User: The target is a Por secretion system C-terminal sorting domain-containing protein from Flavobacteriia. Where does this 71-residue minibinder sit on it?

Target: MKQILLIMFLTFSALTVQAQNKGGISISNNAAEKTVKISPNPAIADVQVSIEGNQFEVKAISIYSIIGSEVFSQTYTNSSSKNIELNVRNLKKGKYMVRVMFEDGTTEVATLIKQ

Starting binder: SEHLQRALFAIAGTFKSKDYQELFKRQSRIVVRLVDQLKAAGGKDLKLRRDLRNEMIFLYYLIRAIVSDEN

Predicted starting complex, target first:
Amino acid sequence: MKQILLIMFLTFSALTVQAQNKGGISISNNAAEKTVKISPNPAIADVQVSIEGNQFEVKAISIYSIIGSEVFSQTYTNSSSKNIELNVRNLKKGKYMVRVMFEDGTTEVATLIKQ
Amino acid sequence: SEHLQRALFAIAGTFKSKDYQELFKRQSRIVVRLVDQLKAAGGKDLKLRRDLRNEMIFLYYLIRAIVSDEN
Repeated sequence: MKQILLIMFLTFSALTVQAQNKGGISISNNAAEKTVKISPNPAIADVQVSIEGNQFEVKAISIYSIIGSEVFSQTYTNSSSKNIELNVRNLKKGKYMVRVMFEDGTTEVATLIKQ
Repeated sequence: SEHLQRALFAIAGTFKSKDYQELFKRQSRIVVRLVDQLKAAGGKDLKLRRDLRNEMIFLYYLIRAIVSDEN
């Protein structure tokens, strides 16, 4: 917990200082904000990727092992669904990051624990 | 951007796993490069701003995952 808070402060403070031409990085609470959640988590076979946000289309979903390799990727066409089902049965037990890429080129991330 | 890289590499040094240290450093170099490119472009390049935001989000969740796994 303490390290997470330090990391957040360091990362955002350093980026804000270096990008000061515009007063920081535009990771603001603008209308383009989206939130991604995974359930069930921990997961066994099927998961729902739940997306909260305004007017989005999903371009791709990728899953990364926390040791660095991409282990899953799926592309979508014109998907505005708030709930996307993924089959993660073939993933080894462990921790993963799920990255959702939207058609506007932005991404959001959630953590997945596979059992 | 030497200050940012030094800060990020210091964070990597607190991880127990060498694999996590090297992964975090690799992702940190991407962030540092994007910051340098954005500054060189006067902060106005929308694609660079988007790419930087995306990689910052990824780096943030990577830290959380590593810390959770090691503690």

Model: Mainly through its third helix, it lies across the target's strands and adjoining loops, and it also meets the hydrophobic N-terminal segment. All structures and effects on binding here are computed, not measured. Each mutant carries swaps in the binder and is compared with the parent sequence, the best design up to that point.

User: What does S68N do?

Model: It ranks far lower. S68, near the end of helix 3, hydrogen-bonds to target K95. Asparagine is also polar but bulkier, and with no reliable pose for the mutant, the cause stays unclear.

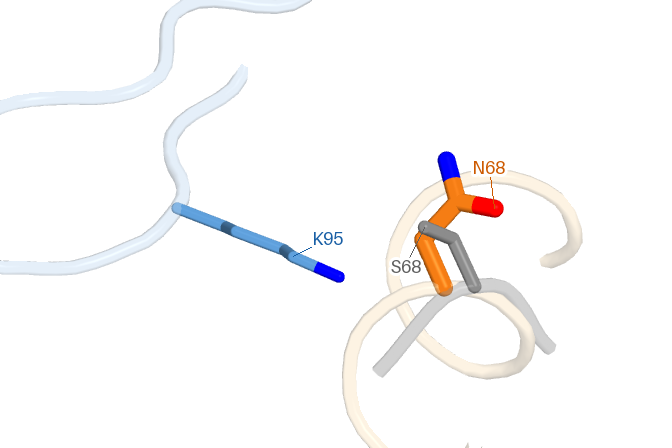
S68N overlaid on the parent's pose beside target K95, with the old side chain gray, the new one orange and target residues blue. The close-ups each come from a single predicted structure, whose polar contacts are dashed; only those that persist from model to model count as bonds in the text.

User: And S1N?

Model: Predicted binding is essentially unchanged. S1, at the binder's tip, only grazes target Q18, and asparagine finds no lasting partner. The pose shifts and binder M56 leaves target L15, at no apparent cost. The parent sequence stays.

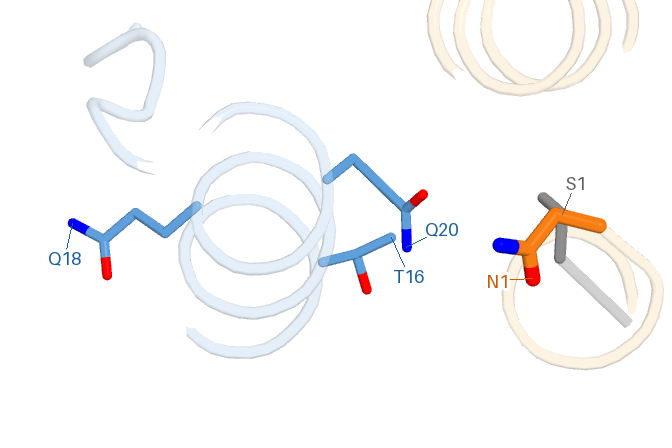
S1N with target T16, Q18 and Q20.

User: How does Y20M+F58E+A65W fare?

Model: The calculation strongly disfavors it. In the parent sequence, Y20 in helix 2 and A65 in helix 3 touch target I66, while F58 rests against target Y64, M97 and R99. The mutant cannot be placed with confidence. A charge replacing the ring or crowding by tryptophan could be responsible, but the swaps are not separated.

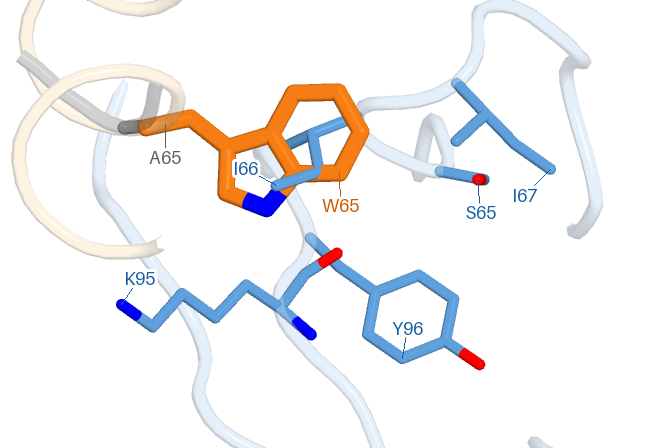
A65W overlaid on the parent's pose, with target I66, I67 and K95.

User: What about V31Y?

Model: Predicted binding is greatly reduced. V31 in helix 2 just brushes target L15, yet the mutant has no dependable pose. That faint contact explains little, though a large ring may not fit in valine's space.

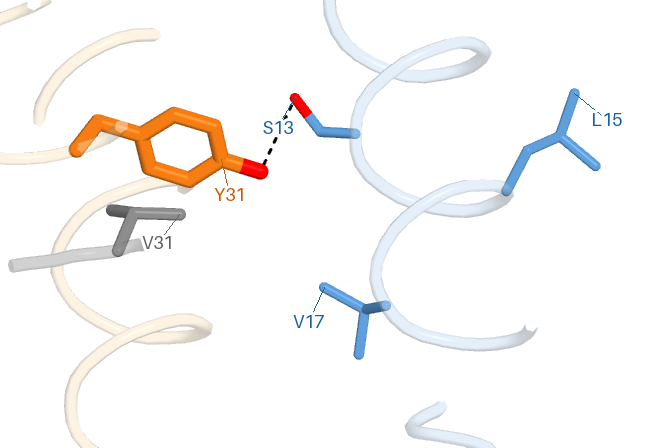
V31Y with target S13, L15 and V17.

User: What happens with Y20V+F58I+Y61I?

Model: This mutant ranks much lower. It removes three aromatic rings, which lie against target I66, the target patch around M97 and target V109, respectively, and no convincing complex emerges. Smaller branched side chains may be unable to cover those surfaces, despite being hydrophobic.

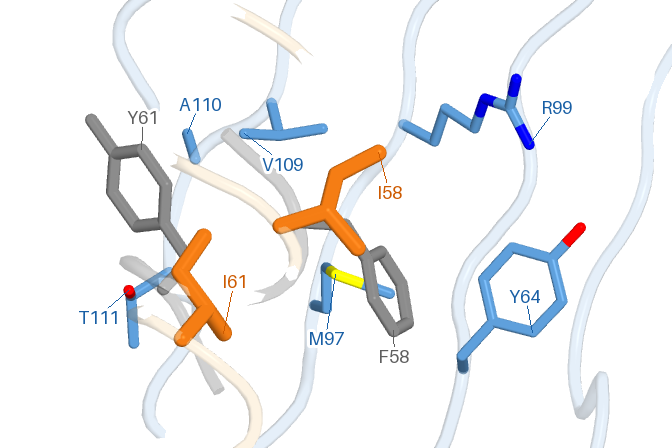
F58I+Y61I with target Y64, M97, R99 and V109.

User: And L62Q?

Model: It is predicted to improve binding. L62 in helix 3 leans on target M97; glutamine keeps that contact and adds a hydrogen bond to the backbone of target I66. Its methylene groups can pack while its amide meets a polar partner, which plausibly suits this spot.

The pose also shifts. Binder Y61 bonds to the backbone of target V109, and binder I66 and S68 settle against target I66 and K95, respectively. Binder L23 loses target G68, and binder F58 loses target R99. This mutant becomes the parent sequence.

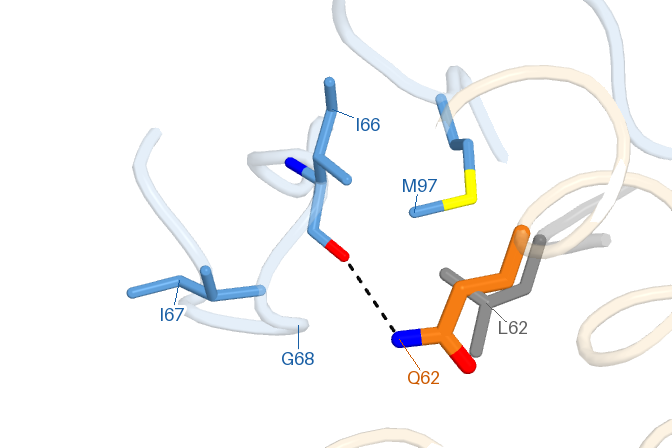
L62Q with target I66, I67, G68 and M97.

User: What does D19I+R50I+I63Y do on that background?

Model: It ranks higher, and all three swaps join L62Q in the parent sequence. In helix 3, I63 has no stable contact in the preceding pose, whereas the longer tyrosine reaches target K2 and L6. R50 touches target G105 and T106, and isoleucine retains only T106. Position 19 in helix 2 has no regular partner either way.

The binder moves again, losing the hydrogen bonds just gained by its Y61 and Q62 and the packing of its I66. The tyrosine's reach is an appealing explanation, but no single swap can be credited.

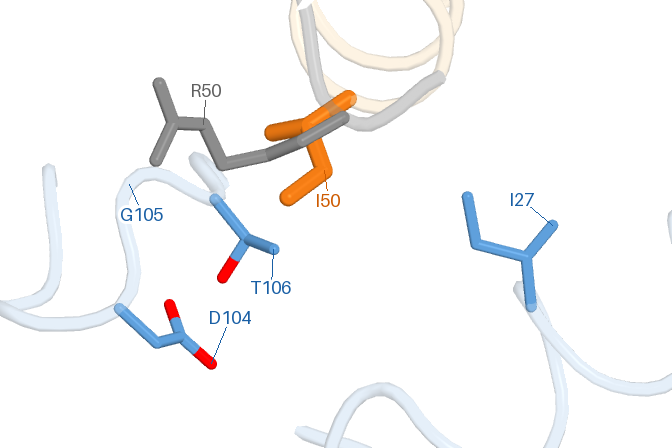
R50I with target I27, D104, G105 and T106.

User: How about N54L?

Model: It is predicted to impair binding severely. N54 in helix 3 nestles against target T106 and T107, hydrogen-bonding to the backbone of target G105 and T107 and to the T107 side chain. Leucine is similar in size, but its side chain cannot form those bonds, which probably explains why no reliable pose is found.

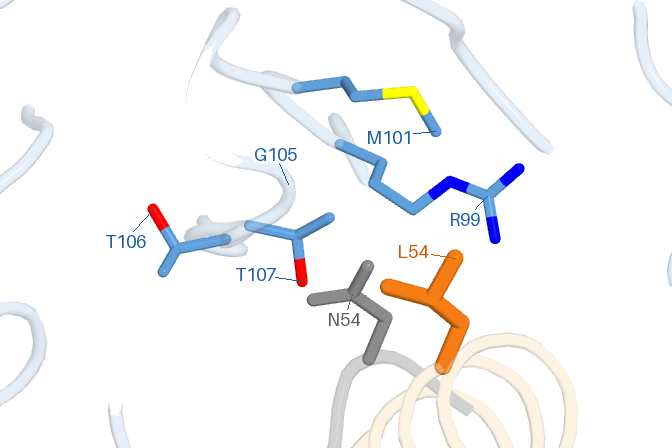
N54L with target G105, T106 and T107.

User: And N54M?

Model: This also ranks far lower, with its placement uncertain. Methionine is more flexible than leucine but likewise lacks the amide that engages target G105 and T107. Hydrophobic packing seems a poor substitute here.

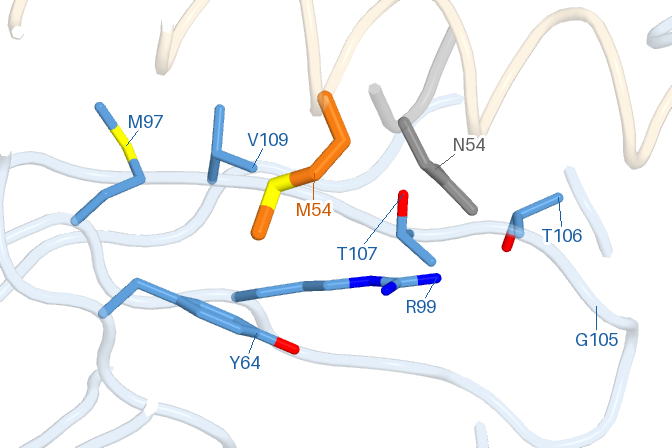
N54M with target R99, G105, T106 and T107.

User: What comes of M56H?

Model: Predicted binding is sharply reduced. M56 in helix 3 lies against target S13. In a shifted pose, histidine keeps that contact and even adds a hydrogen bond to the serine, so the contacts do not explain the drop. An extra hydrogen bond does not guarantee a better design.

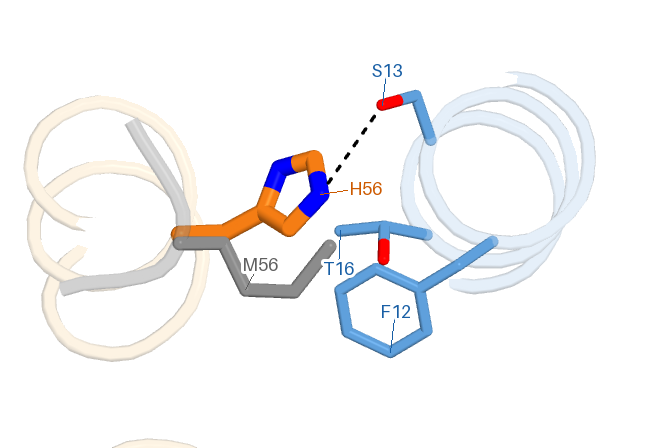
M56H with target F12, S13 and T16.

User: What about E55S+M56N+F58W?

Model: It is heavily disfavored by the calculation. Along the parent's helix 3, E55 now only skims target R99, M56 meets target S13, and F58 covers target Y64, M97 and R99. The mutant has no trustworthy pose. Tryptophan may be too large or asparagine too polar, but their effects cannot be untangled.

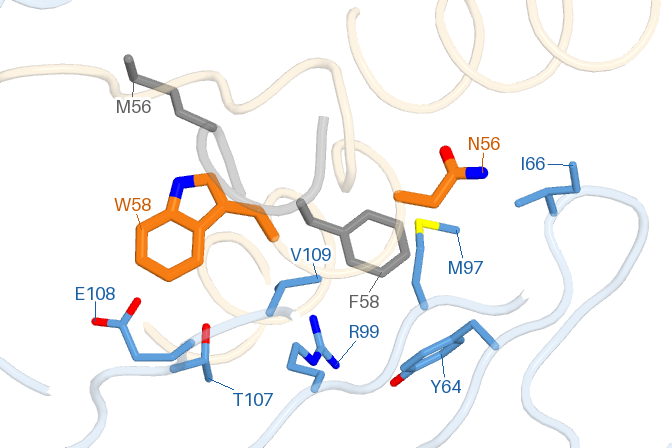
M56N+F58W overlaid on the parent's pose, with target Y64, M97 and R99.

User: And N54T+I57F+L59I?

Model: That combination ranks much lower and yields no credible complex. In the parent sequence, I57 contacts target V109, and L59 has no consistent partner. Threonine may be too short to reproduce the hydrogen bonds of binder N54, which would fit the other swaps there, although its companions could contribute.

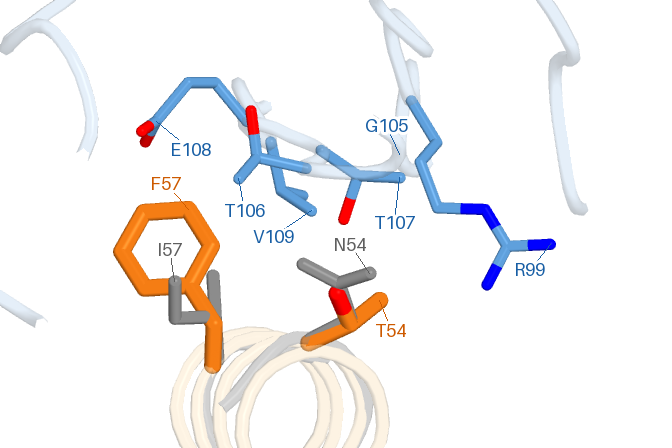
N54T+I57F overlaid on the parent's pose, with target G105, T107 and V109.

User: How does I50M compare?

Model: It ranks lower. Isoleucine sits against target T106, and methionine touches both that residue and target G105. The wider contact brings no benefit, perhaps because a compact side chain fits more neatly and has less flexibility to lose.

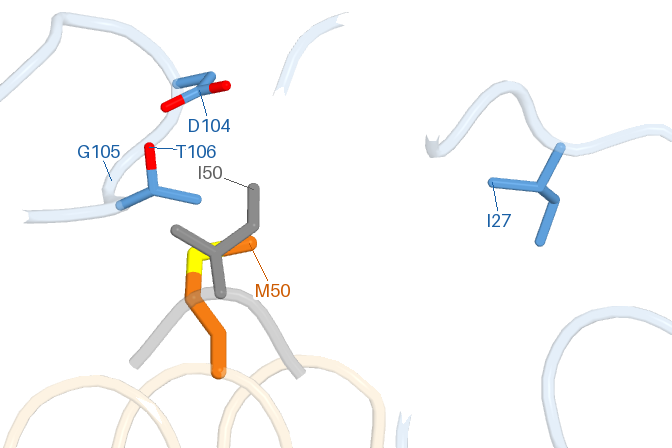
I50M with target I27, D104, G105 and T106.

User: What does S1D+K39I+Y61H do?

Model: It is predicted to impair binding. Neither the binder's first residue nor position 39 in helix 2 holds a target contact, before or after. Histidine preserves tyrosine's packing with target M97 and V109 and adds a bond to the V109 backbone as the pose shifts. A smaller, more polar ring might cover them less well, but that swap is not isolated.

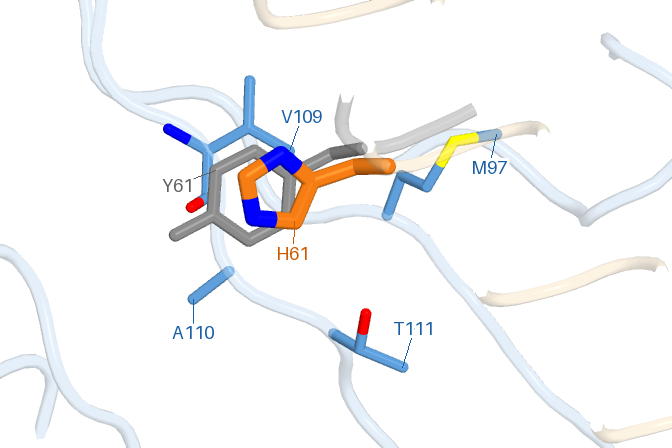
Y61H with target M97, V109, A110 and T111.

User: And A65K?

Model: The calculation strongly disfavors it. Alanine's methyl group tucks against target I66, and with lysine the binder has no well-defined placement. A long, charged side chain probably fits badly in this close hydrophobic contact, and target K95 could repel it.

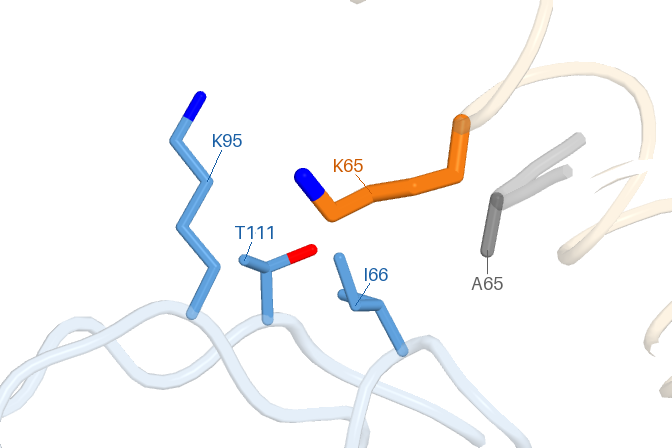
A65K with target I66, K95 and T111.

User: What about I50Y?

Model: Predicted binding is greatly reduced. Like methionine, tyrosine keeps target T106 and adds target G105, so the contacts alone do not account for the loss. Together, these mutants suggest that a longer or bulkier side chain than isoleucine is unwelcome here.

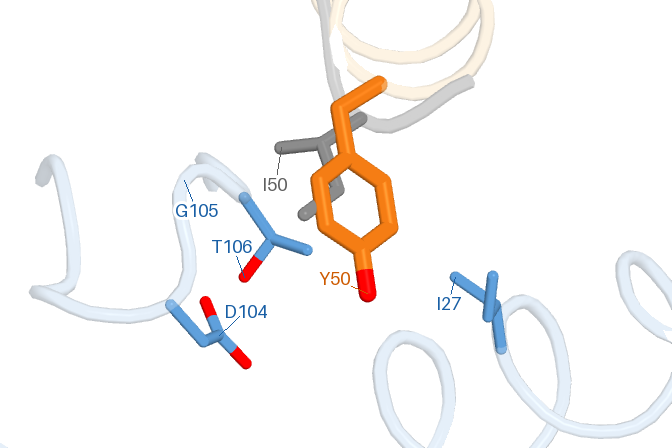
I50Y with target I27, D104, G105 and T106.

User: How does M56R fare?

Model: It ranks far lower. Methionine meets target S13 in a largely hydrophobic stretch, while the arginine mutant cannot be positioned reliably. Histidine, asparagine and arginine are all more polar than methionine, so this position may prefer a nonpolar side chain.

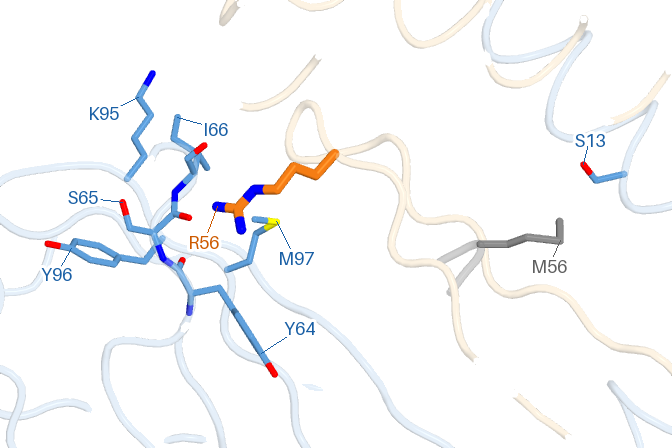
M56R overlaid on the parent's pose, with target residues including S13, Y64 and M97.

User: And F58L+L59K+S68N?

Model: It is predicted to impair binding substantially. Leucine holds on to target M97 but loses target Y64 and R99. Position 59 still has no firm contact, and N68 keeps serine's hydrogen bonds to target K95 while also packing against it.

The shifted pose restores the bonds from binder Y61 and Q62 to the target backbone, along with the packing of binder I66, without rescuing the mutant. Losing the ring may matter, but S68N alone is strongly disfavored in the starting design, so F58L cannot take all the blame.

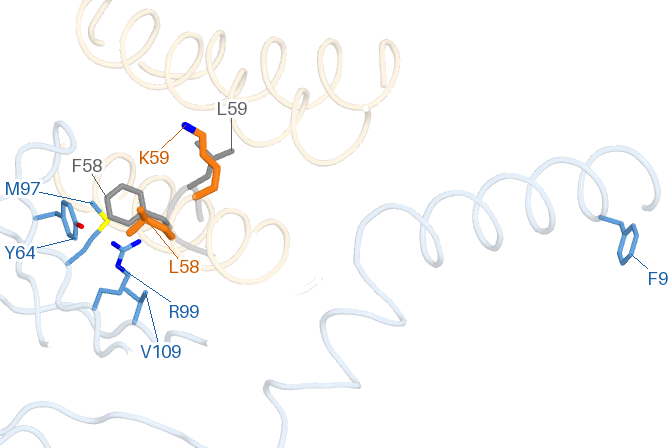
F58L+L59K with target F9, Y64, M97 and R99.

User: What does I11V do?

Model: It ranks about the same. I11 in helix 1 makes only glancing contact with target L5, and valine rests against target I4 instead. Trading one small hydrophobic contact for another appears neutral, and the swap is not kept.

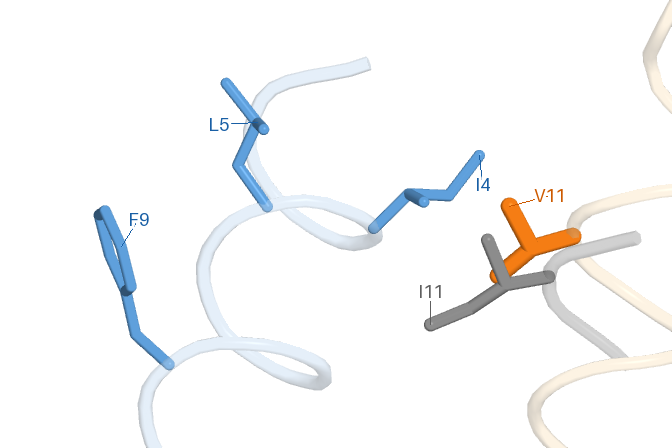
I11V with target I4, L5 and F9.

User: Which design is best overall, and what does this target want from a binder?

Model: The best carries D19I+R50I+L62Q+I63Y. It ranks far higher than the start, and its interface is predicted with confidence.

Final binder: SEHLQRALFAIAGTFKSKIYQELFKRQSRIVVRLVDQLKAAGGKDLKLRIDLRNEMIFLYYQYRAIVSDEN

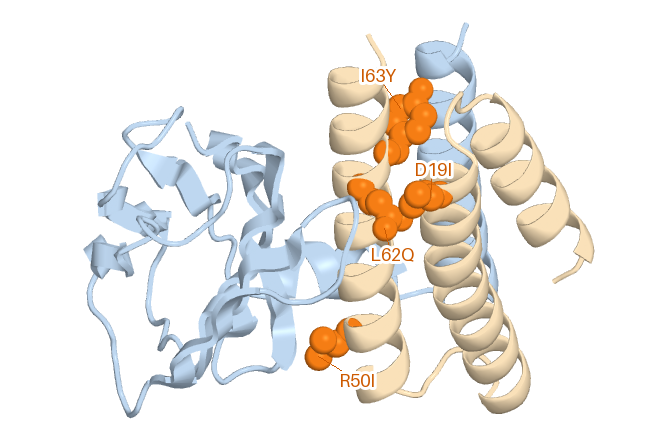
The final complex, with the target pale blue, the binder pale orange and the side chains of D19I+R50I+L62Q+I63Y as orange spheres.

The predictions favor a third helix that combines well-placed polar groups with close hydrophobic packing. On the polar side, they favor asparagine at 54 to bond with target G105 and T107, glutamine over leucine at 62 beside target M97, and serine at 68 facing target K95. Binder R53 adds a salt bridge to target E108, though no swap tests it.

For packing, they favor compact isoleucine at 50 against target T106, methionine at 56 against target S13, and small alanine at 65 against target I66. Aromatic rings also appear suitable: binder F58 over target Y64, M97 and R99, binder Y61 over target M97 and V109, binder Y63 by target K2 and L6, and helix 2's Y20 by target I66 and I67. Support for those rings, and for binder I57 on target V109, comes only from combined swaps.

The predictions disfavor removing the amide at 54, putting asparagine at 68, lengthening the side chains at 50 or 65, and placing polar or charged residues at 56. They give no reason to add contacts for their own sake, since several mutants gain one and still rank lower.